The target is the Peptidase YpeB-like protein from Arenicella, possibly a single domain of it.

Target sequence: MKHLNTLAAASSLLVATLAPIHSAQAAEVSSAGQAISICKEKAQIAHPDYKMSKSTKIREKRGVYNITLKVITEAENIKAYCKVTKDGEVSYAKA

Starting binder: DNKYYRKLLKLKKKIIKTIEKIDKNPNDQQLQNDLIALIHAVKEVVKEAKKAGEDDEKEIKKIIEEIITILIKEAKKLGNEEIIENVKDIINQ

Predicted structure:
Amino acid sequence: MKHLNTLAAASSLLVATLAPIHSAQAAEVSSAGQAISICKEKAQIAHPDYKMSKSTKIREKRGVYNITLKVITEAENIKAYCKVTKDGEVSYAKA
Amino acid sequence: DNKYYRKLLKLKKKIIKTIEKIDKNPNDQQLQNDLIALIHAVKEVVKEAKKAGEDDEKEIKKIIEEIITILIKEAKKLGNEEIIENVKDIINQ
């Protein structure tokens, strides 16, 4: 049984831990897979008509993951660049 | 001992382990993104091997084919078009 680290299960136990670990990517990014997940999440926030996104390229250089996304929306397909540092800093821009 | 073969062998092992995790939790999107990151790493090793003129070596062609076969099988099971598209990039570069 998982220890009750989830906030939803702890409505009767504790609320002091306001967030489970789902912001670990924001604090520290330890893998390219985490960087992909962060970039897709940014794309979803940035585009109200977002349907999905696909990574088409990744490069890691000097502690920065440089990710190219194809973002599929209702209106159009968008090429986007996403940079994720190991410290969790993210920049996202339409190409 | 060819360095590109060793890199691809290491990636193949990581791919197999990641697929085993995915098979136990097929709806875990983070695991699928971990697999996609490994595919991007394979793309880069194959690109480097081609630049070095090593991609025609028999053992390197064989391990690339093995990796592609494993990945296509998993991609079909998952219905994940992103995996398929990036695997095609390995072949087409």
């Amino acid at each position: 049984m998982k220890h009750l680290n989830t906030l939803a299960a702890a409505s009767s136990l504790l609320v002091a831990t306001l967030a489970p670990i789902h912001s670990a990517q924001a604090a520290e990014v330890s893998s390219a897979g985490q960087a992909i997940s962060i970039c897709k999440e940014k794309a979803q926030i940035a585009h109200p008509d977002y349907k999905m996104s696909k990574s088409t390229k990744i490069r890691e250089k000097r502690g920065v993951y440089n990710i190219t996304l194809k973002v599929i929306t209702e209106a159009e397909n968008i090429k986007a660049y996403c940079k994720v540092t190991k410290d969790g800093e993210v920049s996202y821009a339409k190409a | 001992d060819n360095k590109y073969y060793r890199k691809l062998l290491k990636l193949k092992k990581k791919i197999i382990k990641t697929i085993e995790k995915i098979d136990k939790n097929p709806n875990d999107q983070q695991l699928q993104n971990d697999l996609i990151a490994l595919i991007h790493a394979v793309k880069e090793v194959v690109k480097e091997a081609k630049k070095a003129g090593e991609d025609d070596e028999k053992e390197i062609k064989k391990i690339i084919e093995e990796i592609i076969t494993i990945l296509i099988k998993e991609a079909k099971k998952l219905g994940n078009e992103e995996i398929i598209e990036n695997v095609k990039d390995i072949i087409n570069q």

All structures and binding outcomes here are computed predictions, and none comes from an assay.

Trial 1. Engineered into the starting design, H40L/V45T/N86D is predicted to loosen binding. In binder helix 2, L40 still lies along the target's S55–I58 strand but lacks the histidine's hydrogen bond to S55. In helix 4, D86 trades a hydrogen bond to the target's S55 backbone for a salt bridge with K54. Position 45 stays off the interface. Binder Q30 and N33 also lose hydrogen bonds while D34 gains some, so no single replacement can be blamed. The starting design remains the running best.

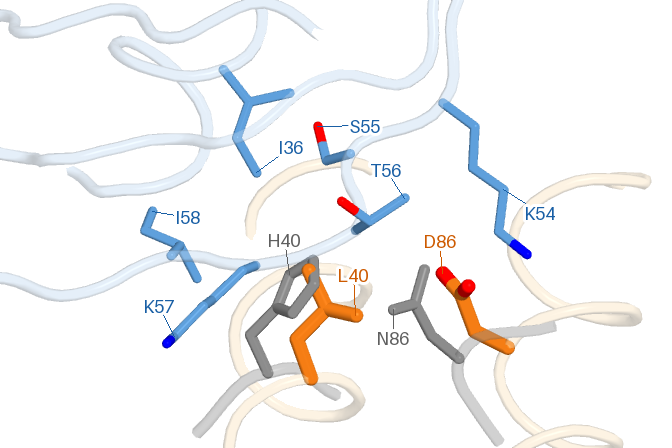
H40L and N86D near target K54–I58, with old side chains in gray, new ones in orange and target residues in blue. Throughout, dashed lines are the polar contacts of just the one model drawn; the text counts only contacts that most of the models share.

Trial 2. Variant Q29M/Q30V gives a predicted affinity gain. In helix 2, V30 gives up the glutamine's hydrogen bonds to target G33 and S37 but still rests against Q34, and M29 newly grazes S37. Binder D34 gains hydrogen bonds to target S31 and the G33 backbone, while binder I36 and A37 lose some packing. The smaller valine may let the start of the target helix settle against D34, a favorable place for a negative charge. Both replacements are carried forward.

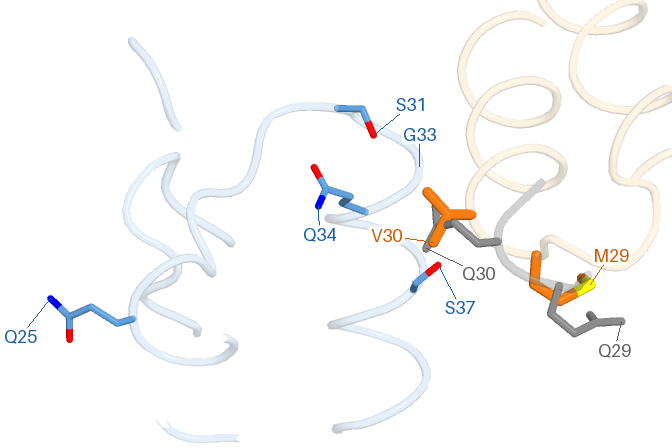
Q30V and Q29M beside target S31, G33, Q34 and S37.

Trial 3. With H40L/A41M/K76R in place, the target is predicted to be engaged better than by the running best. L40 sheds the histidine's hydrogen bonds to target S55 but covers S55–I58, and M41 reaches target I58, which the alanine did not. R76, in helix 3, makes no lasting contact. H40L also appears in the weaker variant of trial 1, so its company matters: leucine and methionine plausibly form a joint hydrophobic patch over I58. All three replacements are carried forward.

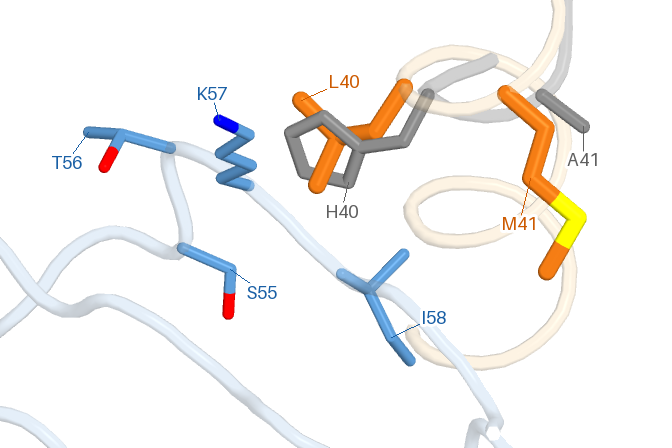
H40L and A41M against target S55, T56, K57 and I58.

Trial 4. Introduced into the running best, N33K/E82K is predicted to loosen binding sharply, and no reliable bound arrangement emerges. In the running best, binder N33 hydrogen-bonds to target S37, while E82, in helix 4, forms a salt bridge with target K40, leans on K54 and hydrogen-bonds to the S55 backbone. The new lysines probably face repulsion from the target's own. The variant is dropped.

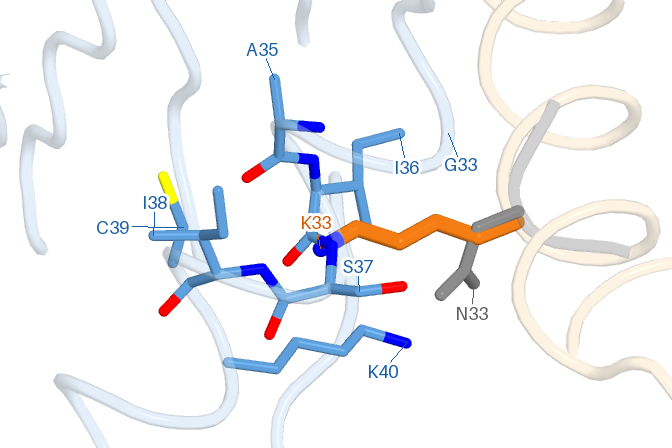
N33K, laid onto the earlier design's pose, near target G33, I36, S37 and K40.

Trial 5. Variant K14A/E65R comes out at about parity in predicted affinity. These positions, in binder helices 1 and 3, have no persistent contact with the target before or after, which likely explains the indifference. The running best stands.

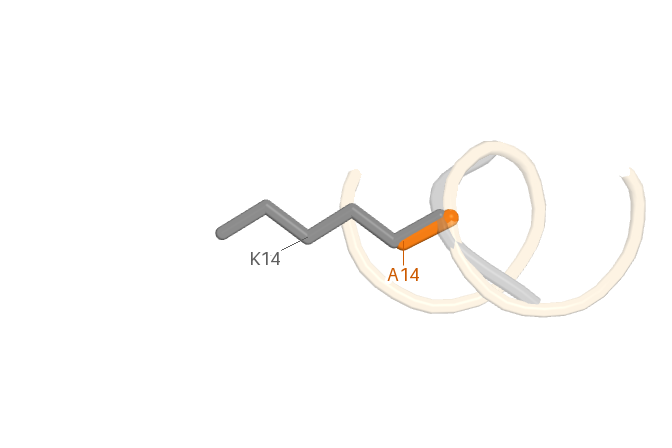
K14A, with no target residue close enough to be drawn.

Trial 6. With E57S/E66Q in place, the modelled binder engages the target about as well as the running best does. Negative charges disappear from a loop and from helix 3, but both sites are off the interface. Neither replacement is kept.

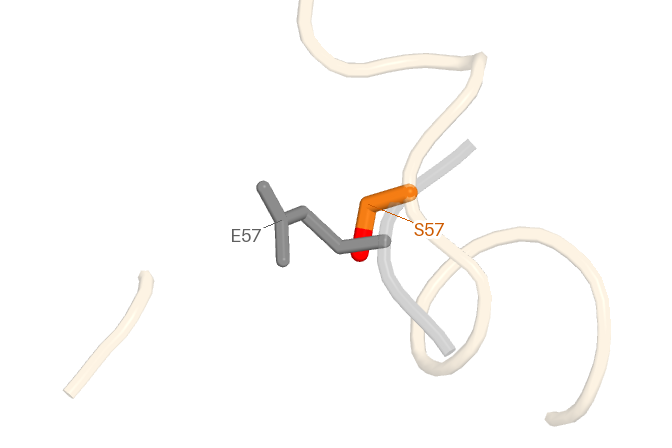
E57S, with no target residue in range.

Trial 7. Built into the running best, I36L/E82A is predicted to weaken binding greatly. Binder I36 only brushes target S55, and L36 loses even that. A82 has neither the reach nor the charge to hold target K40, K54 and S55, which is the likelier cause. A new salt bridge from binder E44 to target K57 does not compensate, and the variant is discarded.

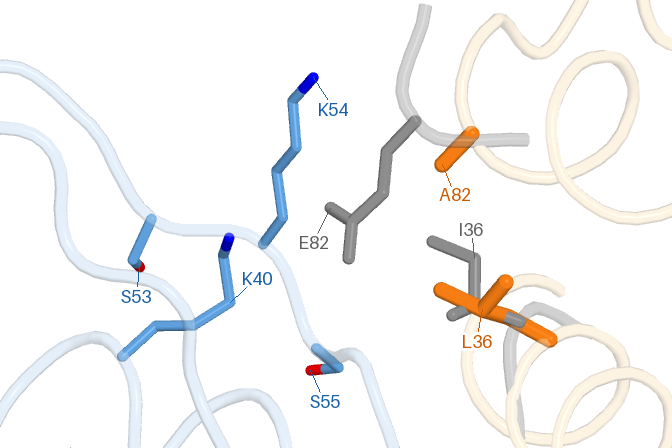
E82A and I36L near target K40, S53, K54 and S55.

Trial 8. Variant D34E/I36E leaves predicted affinity roughly level. Binder E34 hydrogen-bonds to the backbone of target A32 and G33, where D34 bonded to S31 and G33. Binder E36 takes over the salt bridge to target K40 and the hydrogen bond to the S55 backbone, both of which E82 loses. This looks like a handover, suggesting that the site wants a carboxylate and accepts one from either helix. The running best is unchanged.

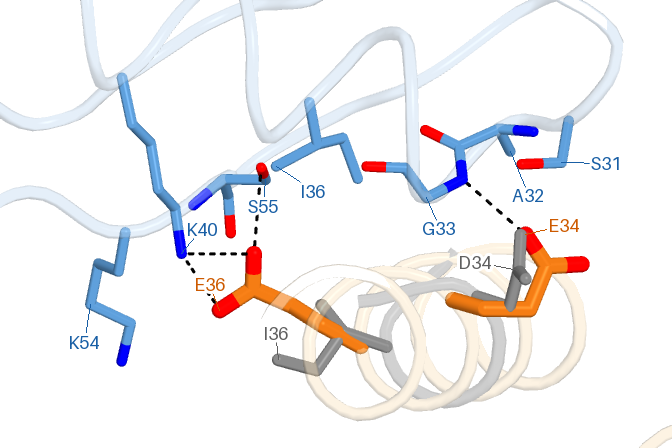
D34E and I36E beside target S31, A32, G33, K40 and S55.

Trial 9. With Y4F/Y5E/K73E in place, predicted engagement of the target about matches that of the running best. Positions 4 and 5 in helix 1 and 73 in helix 3 stay clear of the target, so the extra negative charge has no direct partner there. None is carried forward.

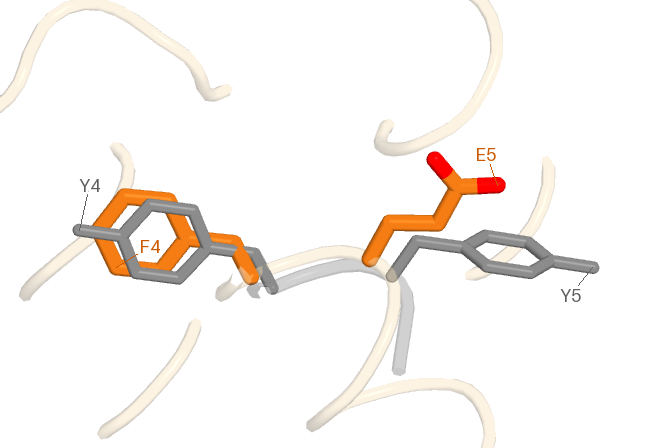
Y4F and Y5E, with no target residue nearby to draw.

Trial 10. Engineered into the running best, V30Q/N33Y/L40F loosens predicted binding by a wide margin. Q30 and F40 touch the same target residues as their predecessors, while Y33 spreads across the target helix but lacks the hydrogen bond to S37. The binder shifts, and its D34 loses the bond to target S31. The aromatic rings may be too bulky for this close fit. The variant is set aside.

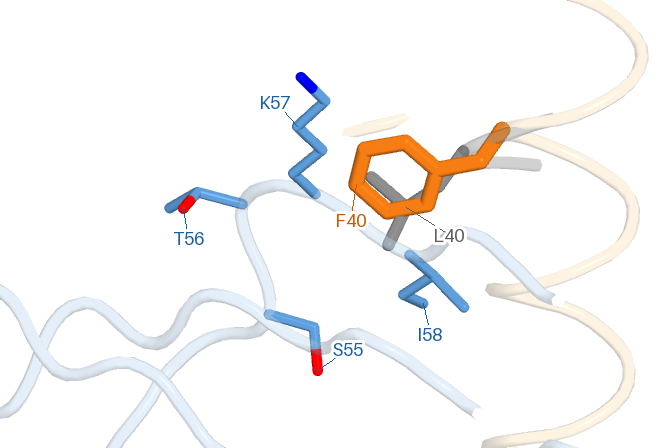
L40F against target S55, T56, K57 and I58.

Trial 11. Variant E82M/N86H shows a large predicted affinity loss. Binder N86 only skims target S55, whereas E82 holds K40, K54 and S55. Neither new side chain keeps a stable contact, and the binder moves. Methionine has length but no charge, so reach alone seems insufficient at 82. The running best stays.

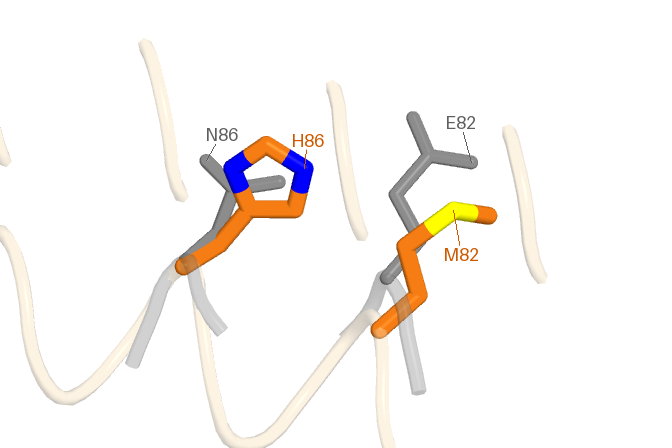
E82M and N86H, with the old binder laid onto the new pose and no target residue close enough to draw.

Trial 12. With V30S/L40E/E82K in place, the target is predicted to be engaged far worse than by the running best, and no dependable complex is found. The replacements remove nonpolar surface facing target G33 and Q34, put a charge against the strand near I58, and reverse the charge facing target K40. Any of these could contribute, and none is kept.

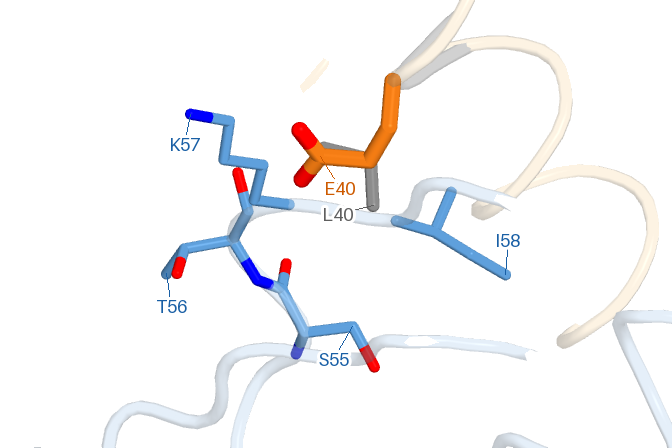
L40E, laid onto the earlier design's pose, beside target S55–I58.

Trial 13. Added to the running best, D34F/E82W/E85D is predicted to loosen binding severely, again leaving the binder's placement uncertain. Aromatic rings replace the acids that bond to target S31, G33, K40 and S55, and D85 shortens the side chain that forms a salt bridge with target K54. Polar anchoring is probably lost on both interface helices. The variant is dropped.

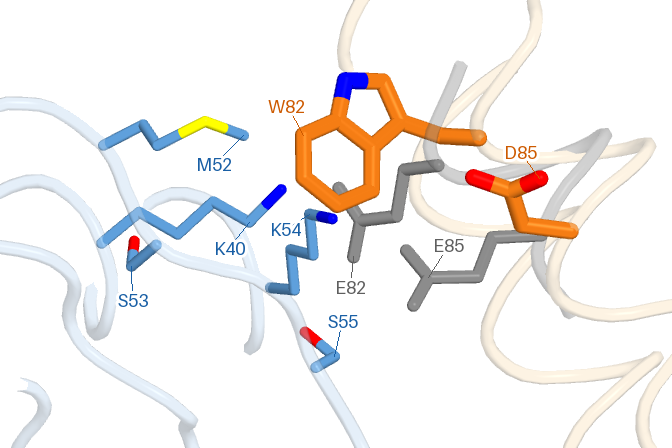
E82W and E85D, laid onto the earlier design's pose, near target K40, K54 and S55.

Trial 14. Variant V30I/E82S brings a steep fall in predicted affinity. I30 sits against target G33 and Q34 just as valine does, whereas S82 loses all of the glutamate's contacts. That points to position 82, where a short, neutral hydroxyl seems a poor substitute for a carboxylate. The running best holds.

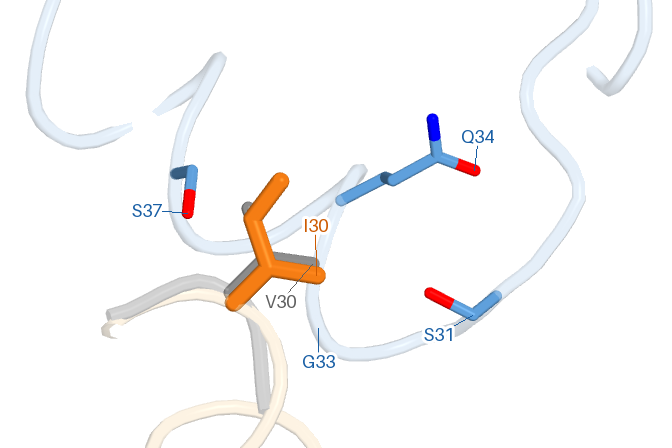
V30I beside target S31, G33, Q34 and S37.

Trial 15. With N33T/M41Q in place, modelled engagement is much poorer than for the running best. T33 still meets target G33 and I36 but loses the hydrogen bond to S37, and polar Q41 hardly reaches target I58. Binder V30 and D34 also lose packing. Binder E82 is intact, so it apparently cannot make up for a weakened helix 2. Neither replacement is kept.

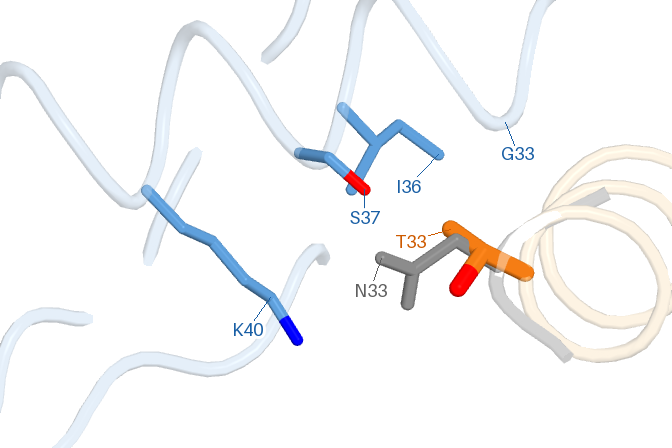
N33T near target G33, I36, S37 and K40.

Trial 16. Engineered into the running best, M29I/L40R/K43V is predicted to reduce binding heavily. I29 grazes target S37 as methionine does, and V43 loses the lysine's faint touch on target T56. R40 keeps target T56 and I58 but leaves S55 and K57, and binder A37 comes away from I58. A positive charge beside K57 and a disrupted hydrophobic patch are plausible causes. The variant is discarded.

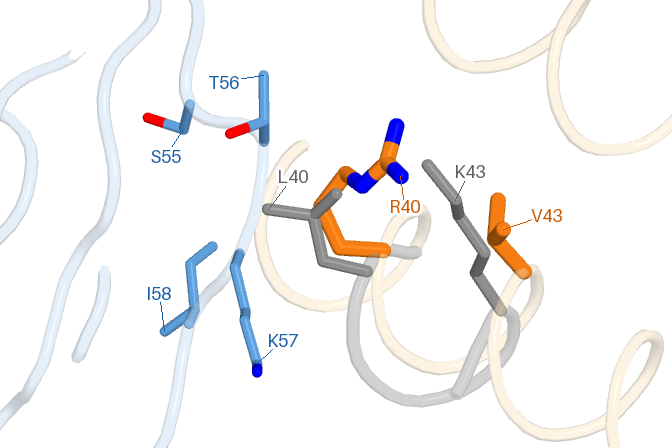
L40R and K43V beside target S55, T56, K57 and I58.

The best design overall comes from trial 3 and carries Q29M/Q30V/H40L/A41M/K76R. It is predicted to bind far better than the starting design, with a confidently modelled interface.

Final binder: DNKYYRKLLKLKKKIIKTIEKIDKNPNDMVLQNDLIALILMVKEVVKEAKKAGEDDEKEIKKIIEEIITILIKEARKLGNEEIIENVKDIINQ

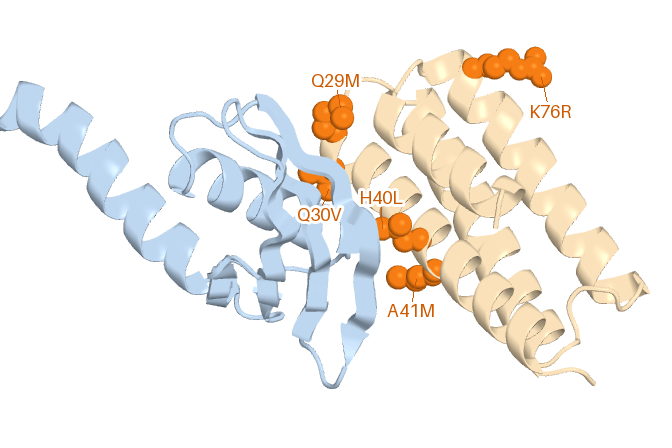
The final complex, with the target in pale blue, the binder in pale orange and side chains that differ from the start as orange spheres.

The predictions favor a binder whose helices 2 and 4 span the target's G33–K40 helix and K54–I58 strand. Against the target helix, they favor a compact valine at binder position 30, an asparagine at 33 bonding to target S37, and an acid at 34 near target S31 and G33. Over target I58, they favor a nonpolar patch of binder A37, L40 and M41. The target's K40 and S55 call for a glutamate, supplied from binder position 82 or about equally well from 36 in the D34E/I36E variant, while binder E85 pairs with target K54.

The predictions argue against neutral or positive residues at binder position 82, charged or aromatic ones at 40, and replacements at 33 that forfeit the bond to target S37, although each was tried only alongside other changes. Replacements confined to the binder's noncontacting positions make little predicted difference.